# Design review: a minibinder for an anti-sigma factor antagonist

The target was an anti-sigma factor antagonist from Actinomycetes.

Target sequence: MSFDATLDMAGRTATIRLAGSLDTATAPMFREVIEQASTGPLELLVLNMENLSYMSSAGLRCLLFARQKMGEDTRVMVLGANPEVSRTIRLTGFDQSITMSRHVAD

Starting binder sequence: SLSKYMRSHLFVALFDLSKVEPDNLEKYGKKEIKYLKKMAKTPEEKKVAKKYSKVIKKFVKKLEKADDDDDDEEEFDEFIDDLLKIAKKN

The predicted pose of the binder on its target:
Amino acid sequence: MSFDATLDMAGRTATIRLAGSLDTATAPMFREVIEQASTGPLELLVLNMENLSYMSSAGLRCLLFARQKMGEDTRVMVLGANPEVSRTIRLTGFDQSITMSRHVAD
Amino acid sequence: SLSKYMRSHLFVALFDLSKVEPDNLEKYGKKEIKYLKKMAKTPEEKKVAKKYSKVIKKFVKKLEKADDDDDDEEEFDEFIDDLLKIAKKN
Repeated sequence: MSFDATLDMAGRTATIRLAGSLDTATAPMFREVIEQASTGPLELLVLNMENLSYMSSAGLRCLLFARQKMGEDTRVMVLGANPEVSRTIRLTGFDQSITMSRHVAD
Repeated sequence: SLSKYMRSHLFVALFDLSKVEPDNLEKYGKKEIKYLKKMAKTPEEKKVAKKYSKVIKKFVKKLEKADDDDDDEEEFDEFIDDLLKIAKKN
């Protein structure tokens, strides 16, 4: 499959697991899942990018959408983005508006 | 660096621009350009601020041509691409 976005709710934390390529064709699927995650107040939104191979500017727009949709009281975290995806996020400076964390196999 | 700070500011400001009424787009764009000029102190910073100012002007002009406020996603993605292009050269 070229793209997947799966939502898991646990307490006051929402986790969206992304896989494949996030681009213009797949951004609407991610946006829909963000909207589903935003139906109630959250303390933390985790965007798990461990299996995300690519992210275009459309994906970056969706990250901005997620930041704004969740509001200032919810922390937004990007987890496990590969080097290229991480670089893309950092090039926009958006890493100053969210938390980026690396999960390496324990 | 100041270039990364400007990019972060403008990337986040994209959301605010999406909420601006079409009649106020030019005013908001000028406000952002003024802000960039105020932050840039060295010749190098002024050169970078000029590059970002051109991106803002291009974006505002394209949004003003849109009639209905419907799908501006292409313009937003182009704006983001323009920011990234400047970032990769600096």

All structures and outcomes here were computed rather than measured, and real binding may differ.

## Round 1: F11Y/L84I

F11Y/L84I had a strongly negative predicted effect. In the starting binder, F11 on helix 1 lay against target L60, L64, T92 and F94, while L84 on helix 4 met target L91 and T92. With an added hydroxyl and a differently branched side chain facing this largely nonpolar surface, the variant could not be placed reliably, and neither mutation could be singled out.

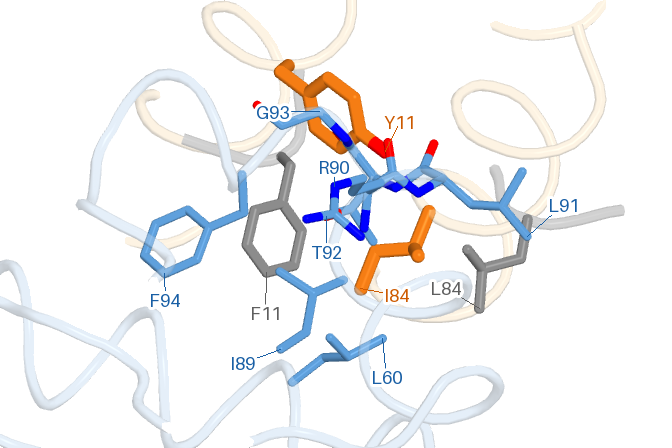
F11Y/L84I laid onto the earlier pose, with old side chains gray, new ones orange and target residues, including L60, L91, T92 and F94, blue. Dashes in these pictures mark polar contacts in a single prediction; the text goes by what most predictions agree on, which may be fewer bonds.

## Round 2: L14V

With L14V, the modelled interaction got weaker than in the starting design. Leucine on helix 1 had reached target L64, whereas the shorter valine made no lasting contact. The lost hydrophobic packing probably outweighed a new backbone hydrogen bond between binder D77 and target S57.

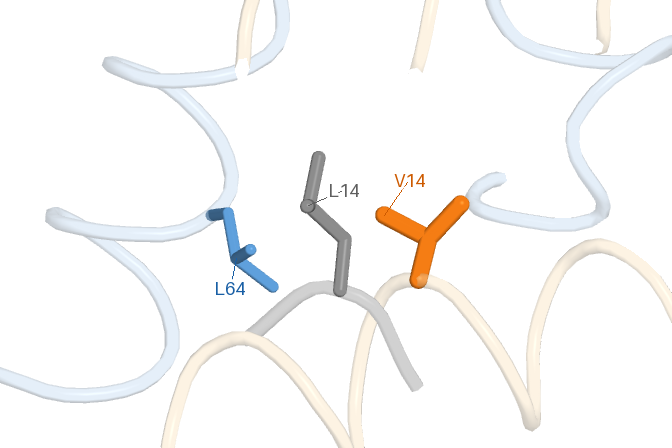
L14V near target L64, with the old binder laid onto the new pose.

## Round 3: F11Y

F11Y alone made the modelled interaction much weaker. Phenylalanine's packing against target L60, L64, T92 and F94 gave way to an uncertain binding position. A hydroxyl may have been costly to bury in that particular arrangement, at least with the rest of the binder unchanged.

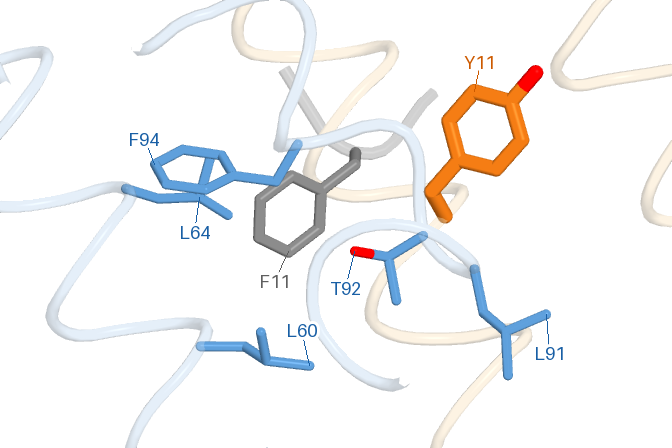
F11Y among target L60, L64, L91, T92 and F94.

## Round 4: L10I/E73D

The predicted effect of L10I/E73D was negative, so the starting design stayed. Binder position 10 had no steady contact before or after, and D73 on helix 4 kept glutamate's salt bridges to target R31 and R61. Binder S8 gained a hydrogen bond to target Q96, while binder K4 stopped packing against target G93. These shifts did not clearly explain the result.

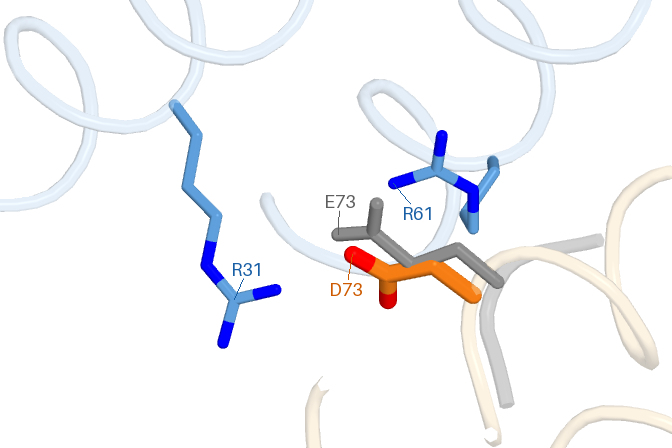
E73D beside target R31 and R61.

## Round 5: F11Y/L25A

F11Y/L25A strengthened the modelled interaction and became the best design so far. Unlike phenylalanine, Y11 lay away from target L60 and L64, resting against G93, F94 and S97. It hydrogen-bonded to S97, and its backbone bonded to that of target T92. Binder R7 exchanged its bond to the target's L91 backbone for one to R90 and took over the salt bridge to target D95 from binder K4. Binder L10 now met target T92.

A polar partner plausibly suited the tyrosine. Yet F11Y alone had done badly, so L25A made the difference in this pairing. Position 25 on helix 2 had no steady target contact in either form, suggesting an indirect effect, perhaps on how the helices settled.

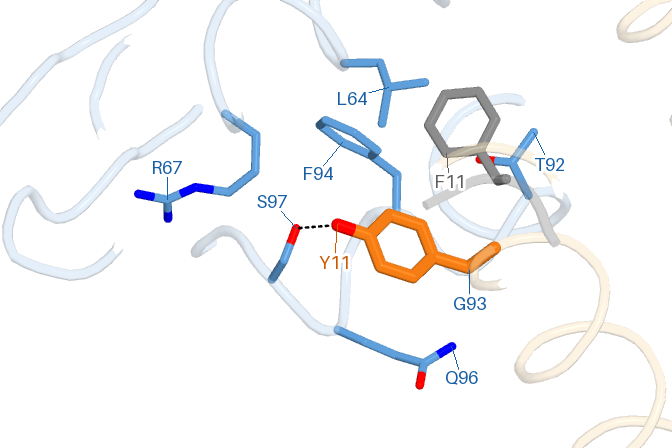
F11Y with target T92, G93, F94 and S97 among the surrounding residues.

## Round 6: L10K/Y11E

Adding L10K/Y11E to that design had a large negative predicted effect. L10 had covered target T92 and Y11 had lain across target G93, F94 and S97, but no dependable complex emerged afterward. Charged side chains were probably poor substitutes for this aliphatic and aromatic packing.

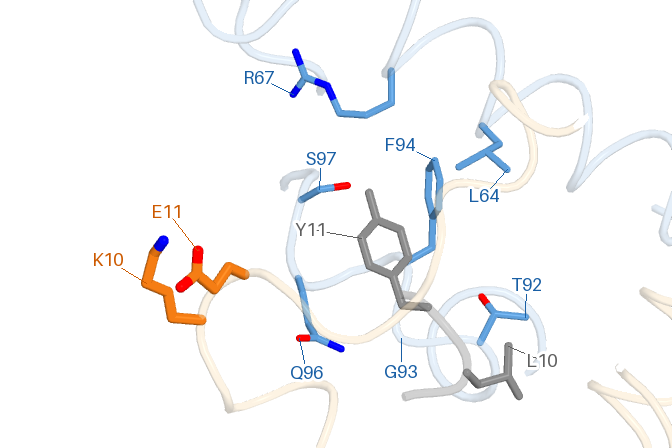
L10K/Y11E laid onto the earlier pose, near target T92, G93, F94 and S97.

## Round 7: S8T

The modelled interaction got stronger with S8T, which was carried forward alongside F11Y/L25A. Serine and threonine both only grazed target Q96, although neighboring binder R7 gained packing against target L91. The extra methyl group may have adjusted how helix 1 sat, but its own contacts offered little explanation.

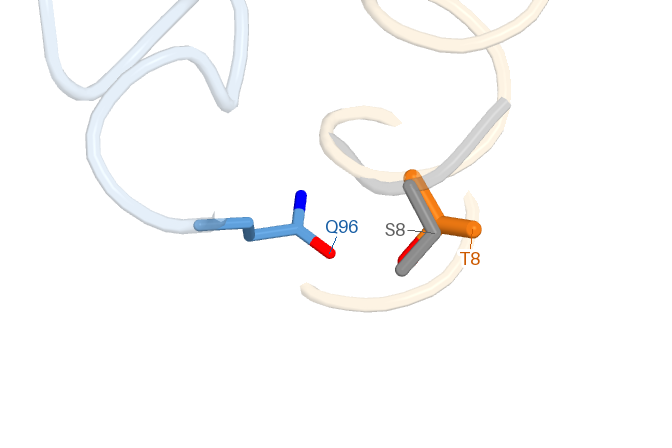
S8T next to target Q96.

## Round 8: R7D/E73W

R7D/E73W left the modelled interaction far weaker. R7 had engaged the target's R90 backbone, L91 and D95, and E73 had formed a salt bridge with target R61. The variant had no well-defined placement. An acid near target D95, a bulky neutral ring beside target R61, or both could have been responsible.

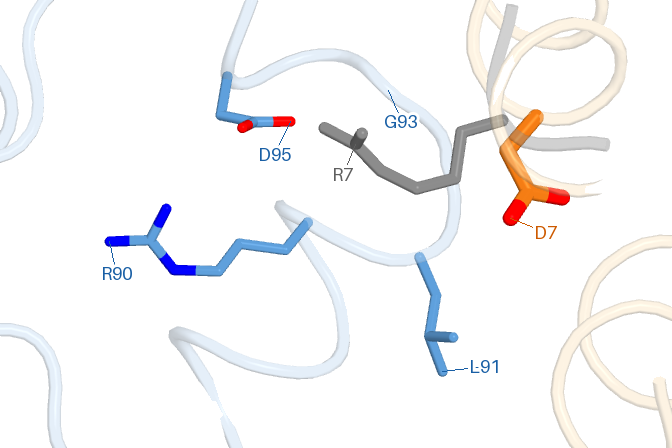
R7D with target R90, L91, G93 and D95.

## Round 9: L10V

For L10V, the predicted effect was negative. Valine lost leucine's contact with target T92, and binder F15 came away from target L64, though binder K19 gained contact with target Q68. Leucine's longer reach seemed to help seat helix 1.

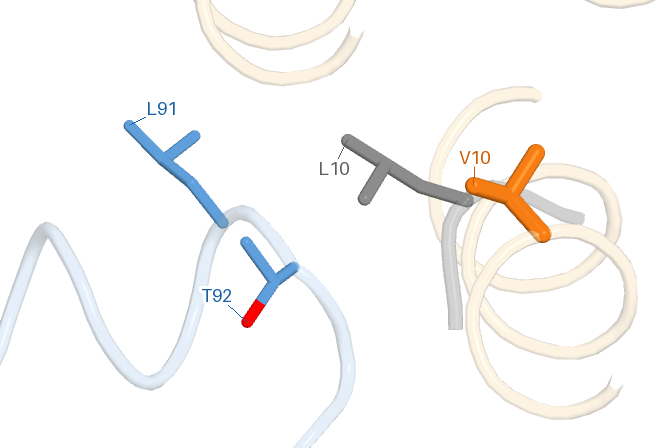
L10V beside target L91 and T92.

## Round 10: S18I/D77G

S18I/D77G sharply weakened the modelled interaction. S18, in a binder loop, had touched target L64 and hydrogen-bonded to Q68. D77 on helix 4 had rested on target S57 and A58 and paired with R61. The variant's position was unresolved. Both polar side chains were gone, and glycine may also have loosened the helix.

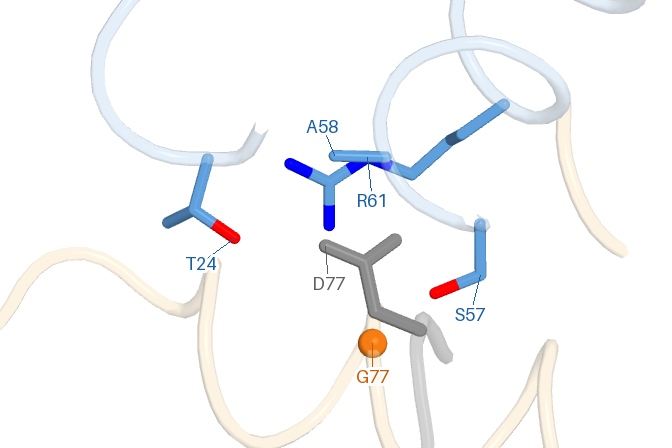
D77G near target T24, S57, A58 and R61.

## Round 11: E73M/D81M

A strongly negative predicted effect followed E73M/D81M. These helix 4 acids had supplied a salt bridge to target R61 and a hydrogen bond to target S57, respectively. Methionine is poorly suited to either role, which may explain why no convincing complex was found.

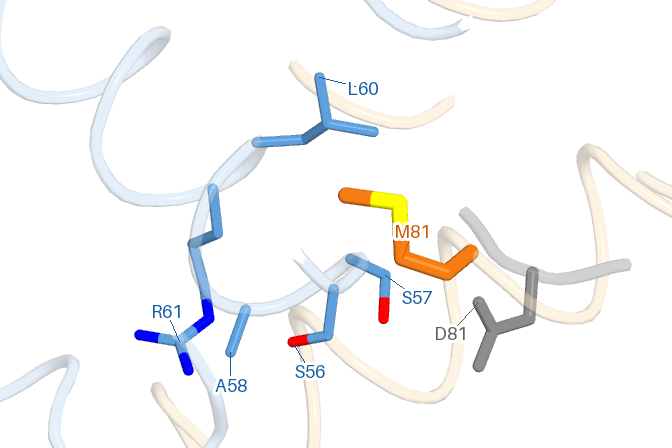
D81M laid onto the earlier pose, near target S56, S57, A58 and R61.

## Round 12: F76L

With F76L, the modelled interaction became much weaker. The ring on helix 4 had lain against target R61 and L64, and the leucine variant could not be positioned with confidence. A broad aromatic face probably spanned the arginine and leucine side chains in a way the smaller residue could not.

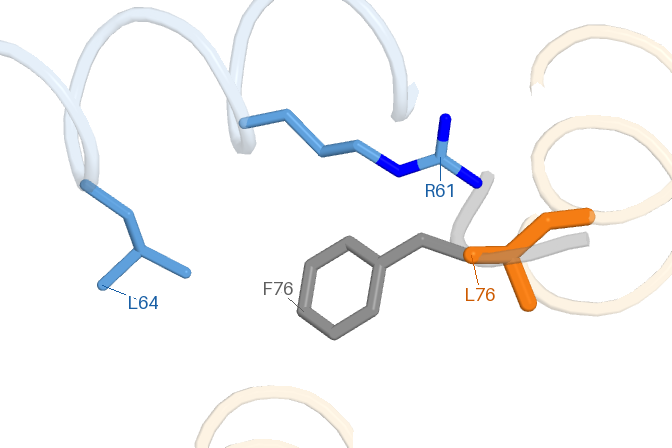
F76L facing target R61 and L64.

## Round 13: Y11I/D81V

Y11I/D81V was strongly negative in its predicted effect. It removed the ring lying on target G93 and F94, along with side chains able to hydrogen-bond to target S97 and S57, and no reliable binding mode remained. Either loss could have mattered, as could the lower helix preference of beta-branched residues.

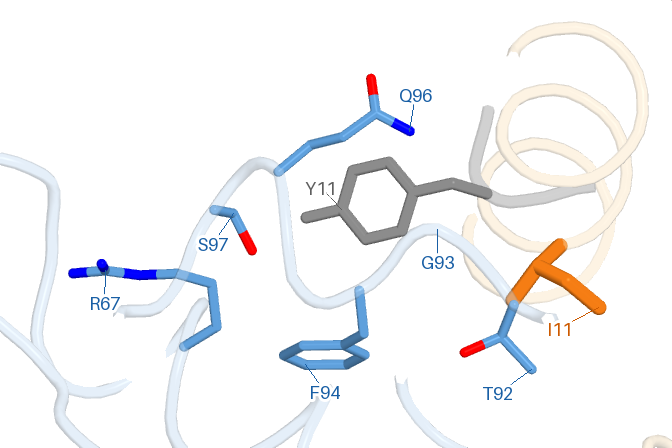
Y11I laid onto the earlier pose, near target T92, G93, F94 and S97.

## Round 14: R7Q/L84K

The modelled interaction got far weaker with R7Q/L84K. Beforehand, R7 had contacted target R90, L91 and D95, and L84 had leaned on target T92; afterward, the placement was uncertain. Putting lysine's charge at a packing position was a plausible cause, though it was not tested separately.

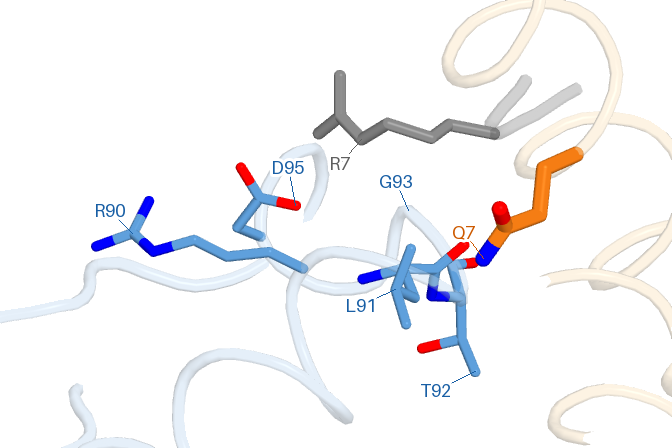
R7Q laid onto the earlier pose, near target R90, L91 and D95.

## Round 15: R7A/E73D

R7A/E73D had a positive predicted effect, and both mutations joined the best design so far. A7 gave up arginine's hydrogen bond and salt bridge and merely brushed target R90 through G93 and Q96. D73 preserved the packing and salt bridge with target R61. Binder L14 moved from target T92 to F94, binder L84 moved from target T92 to L91, and binder Y11 lost its backbone bond to T92.

Arginine's contacts were therefore dispensable here, and a smaller residue may have let the helices resettle. E73D had also appeared in the weaker variant of round 4, but neither mutation was tested alone.

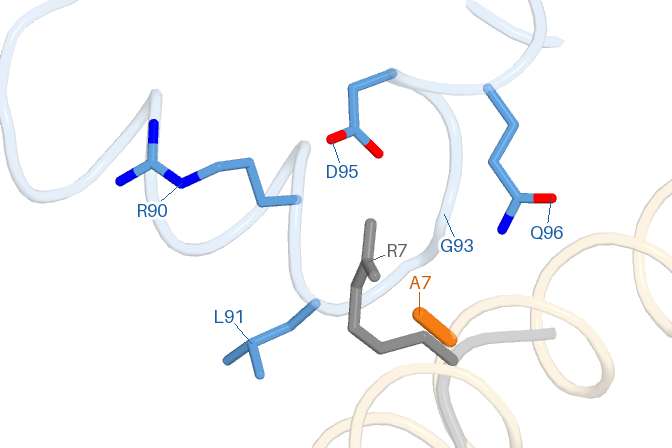
R7A with target R90, L91, G93, D95 and Q96.

## Round 16: F15E/D16K

F15E/D16K left the modelled interaction essentially unchanged and was not kept. F15 on helix 1 had packed against target L64 and Q68, which glutamate only skimmed, and binder position 16 had no persistent contact either way. Binder L14 lost target F94, while binder L84 returned from target L91 to T92. The F15 ring apparently contributed less than its contacts suggested, unless D16K compensated.

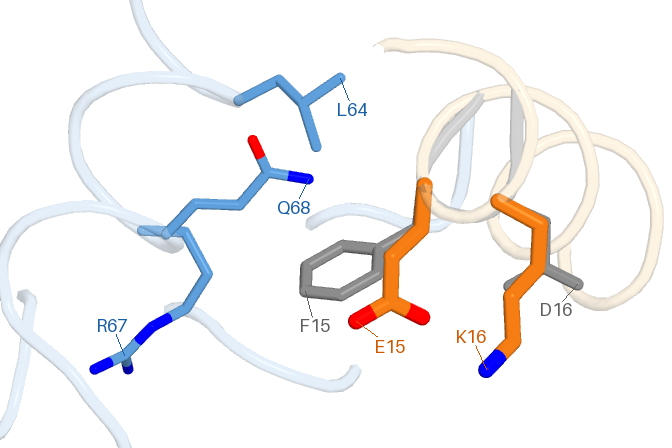
F15E/D16K near target L64, R67 and Q68.

## Round 17: S18E/K19N

The predicted effect of S18E/K19N was large and negative. In the binder loop, S18 had hydrogen-bonded to target Q68, which K19 touched only lightly. The variant lacked a trustworthy placement. Glutamate may have been too large for the site, or the shift toward negative charge unfavorable.

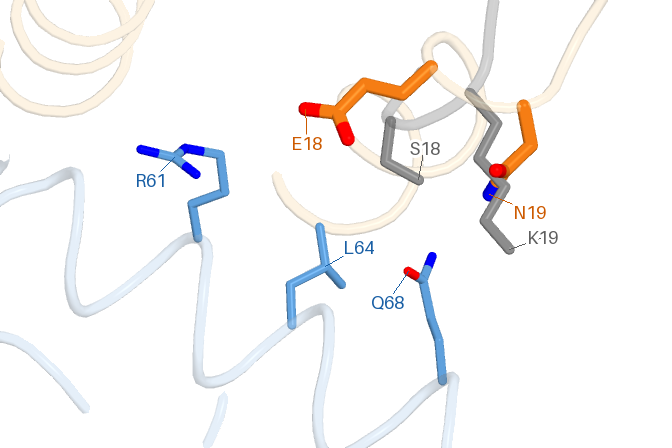
S18E/K19N laid onto the earlier pose, near target R61, L64 and Q68.

## The resulting design

The best design overall came from round 15 and carried R7A/S8T/F11Y/L25A/E73D. Its modelled interaction was far stronger than that of the starting binder, and its interface was predicted with confidence.

Final binder sequence: SLSKYMATHLYVALFDLSKVEPDNAEKYGKKEIKYLKKMAKTPEEKKVAKKYSKVIKKFVKKLEKADDDDDDDEEFDEFIDDLLKIAKKN

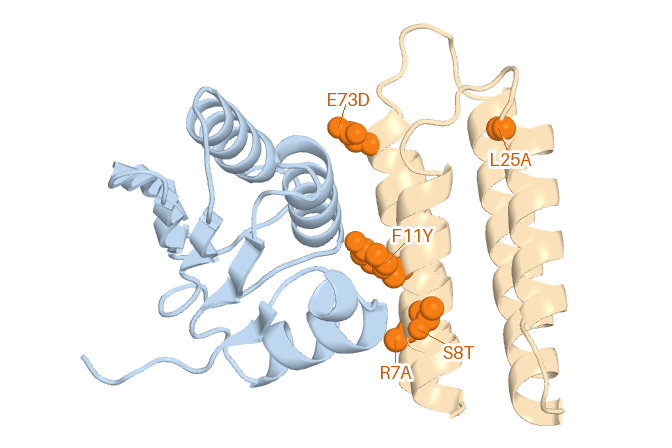
The whole final complex, with the target pale blue, the binder pale orange and side chains that differ from the start as orange spheres.

## What the target wants from a binder

On binder helix 4, the predictions favored hydrophobic packing bordered by acids. Aromatic F76 against target R61 and L64 had the clearest support from a single mutation, while I80 covered target S57, L60 and R61, and L84 met target L91. Acids at binder positions 73 and 77 paired with target R61, and D81 hydrogen-bonded to target S57.

On helix 1, they favored leucines at 10 and 14, reaching target T92 and F94, and threonine at 8, which ended up hydrogen-bonded to target Q96. Tyrosine at 11 suited target G93, F94 and S97, but only with binder L25A present. Alanine sufficed at 7, position 15 appeared tolerant, and the small polar S18 in the following loop served target Q68.

The predictions argued against shortening binder L10 or L14 to valine or replacing F76 with leucine. Paired mutations, whose individual effects remained uncertain, also cautioned against charges at binder positions 10, 11, 18 and 84 and against stripping the interface acids from helix 4.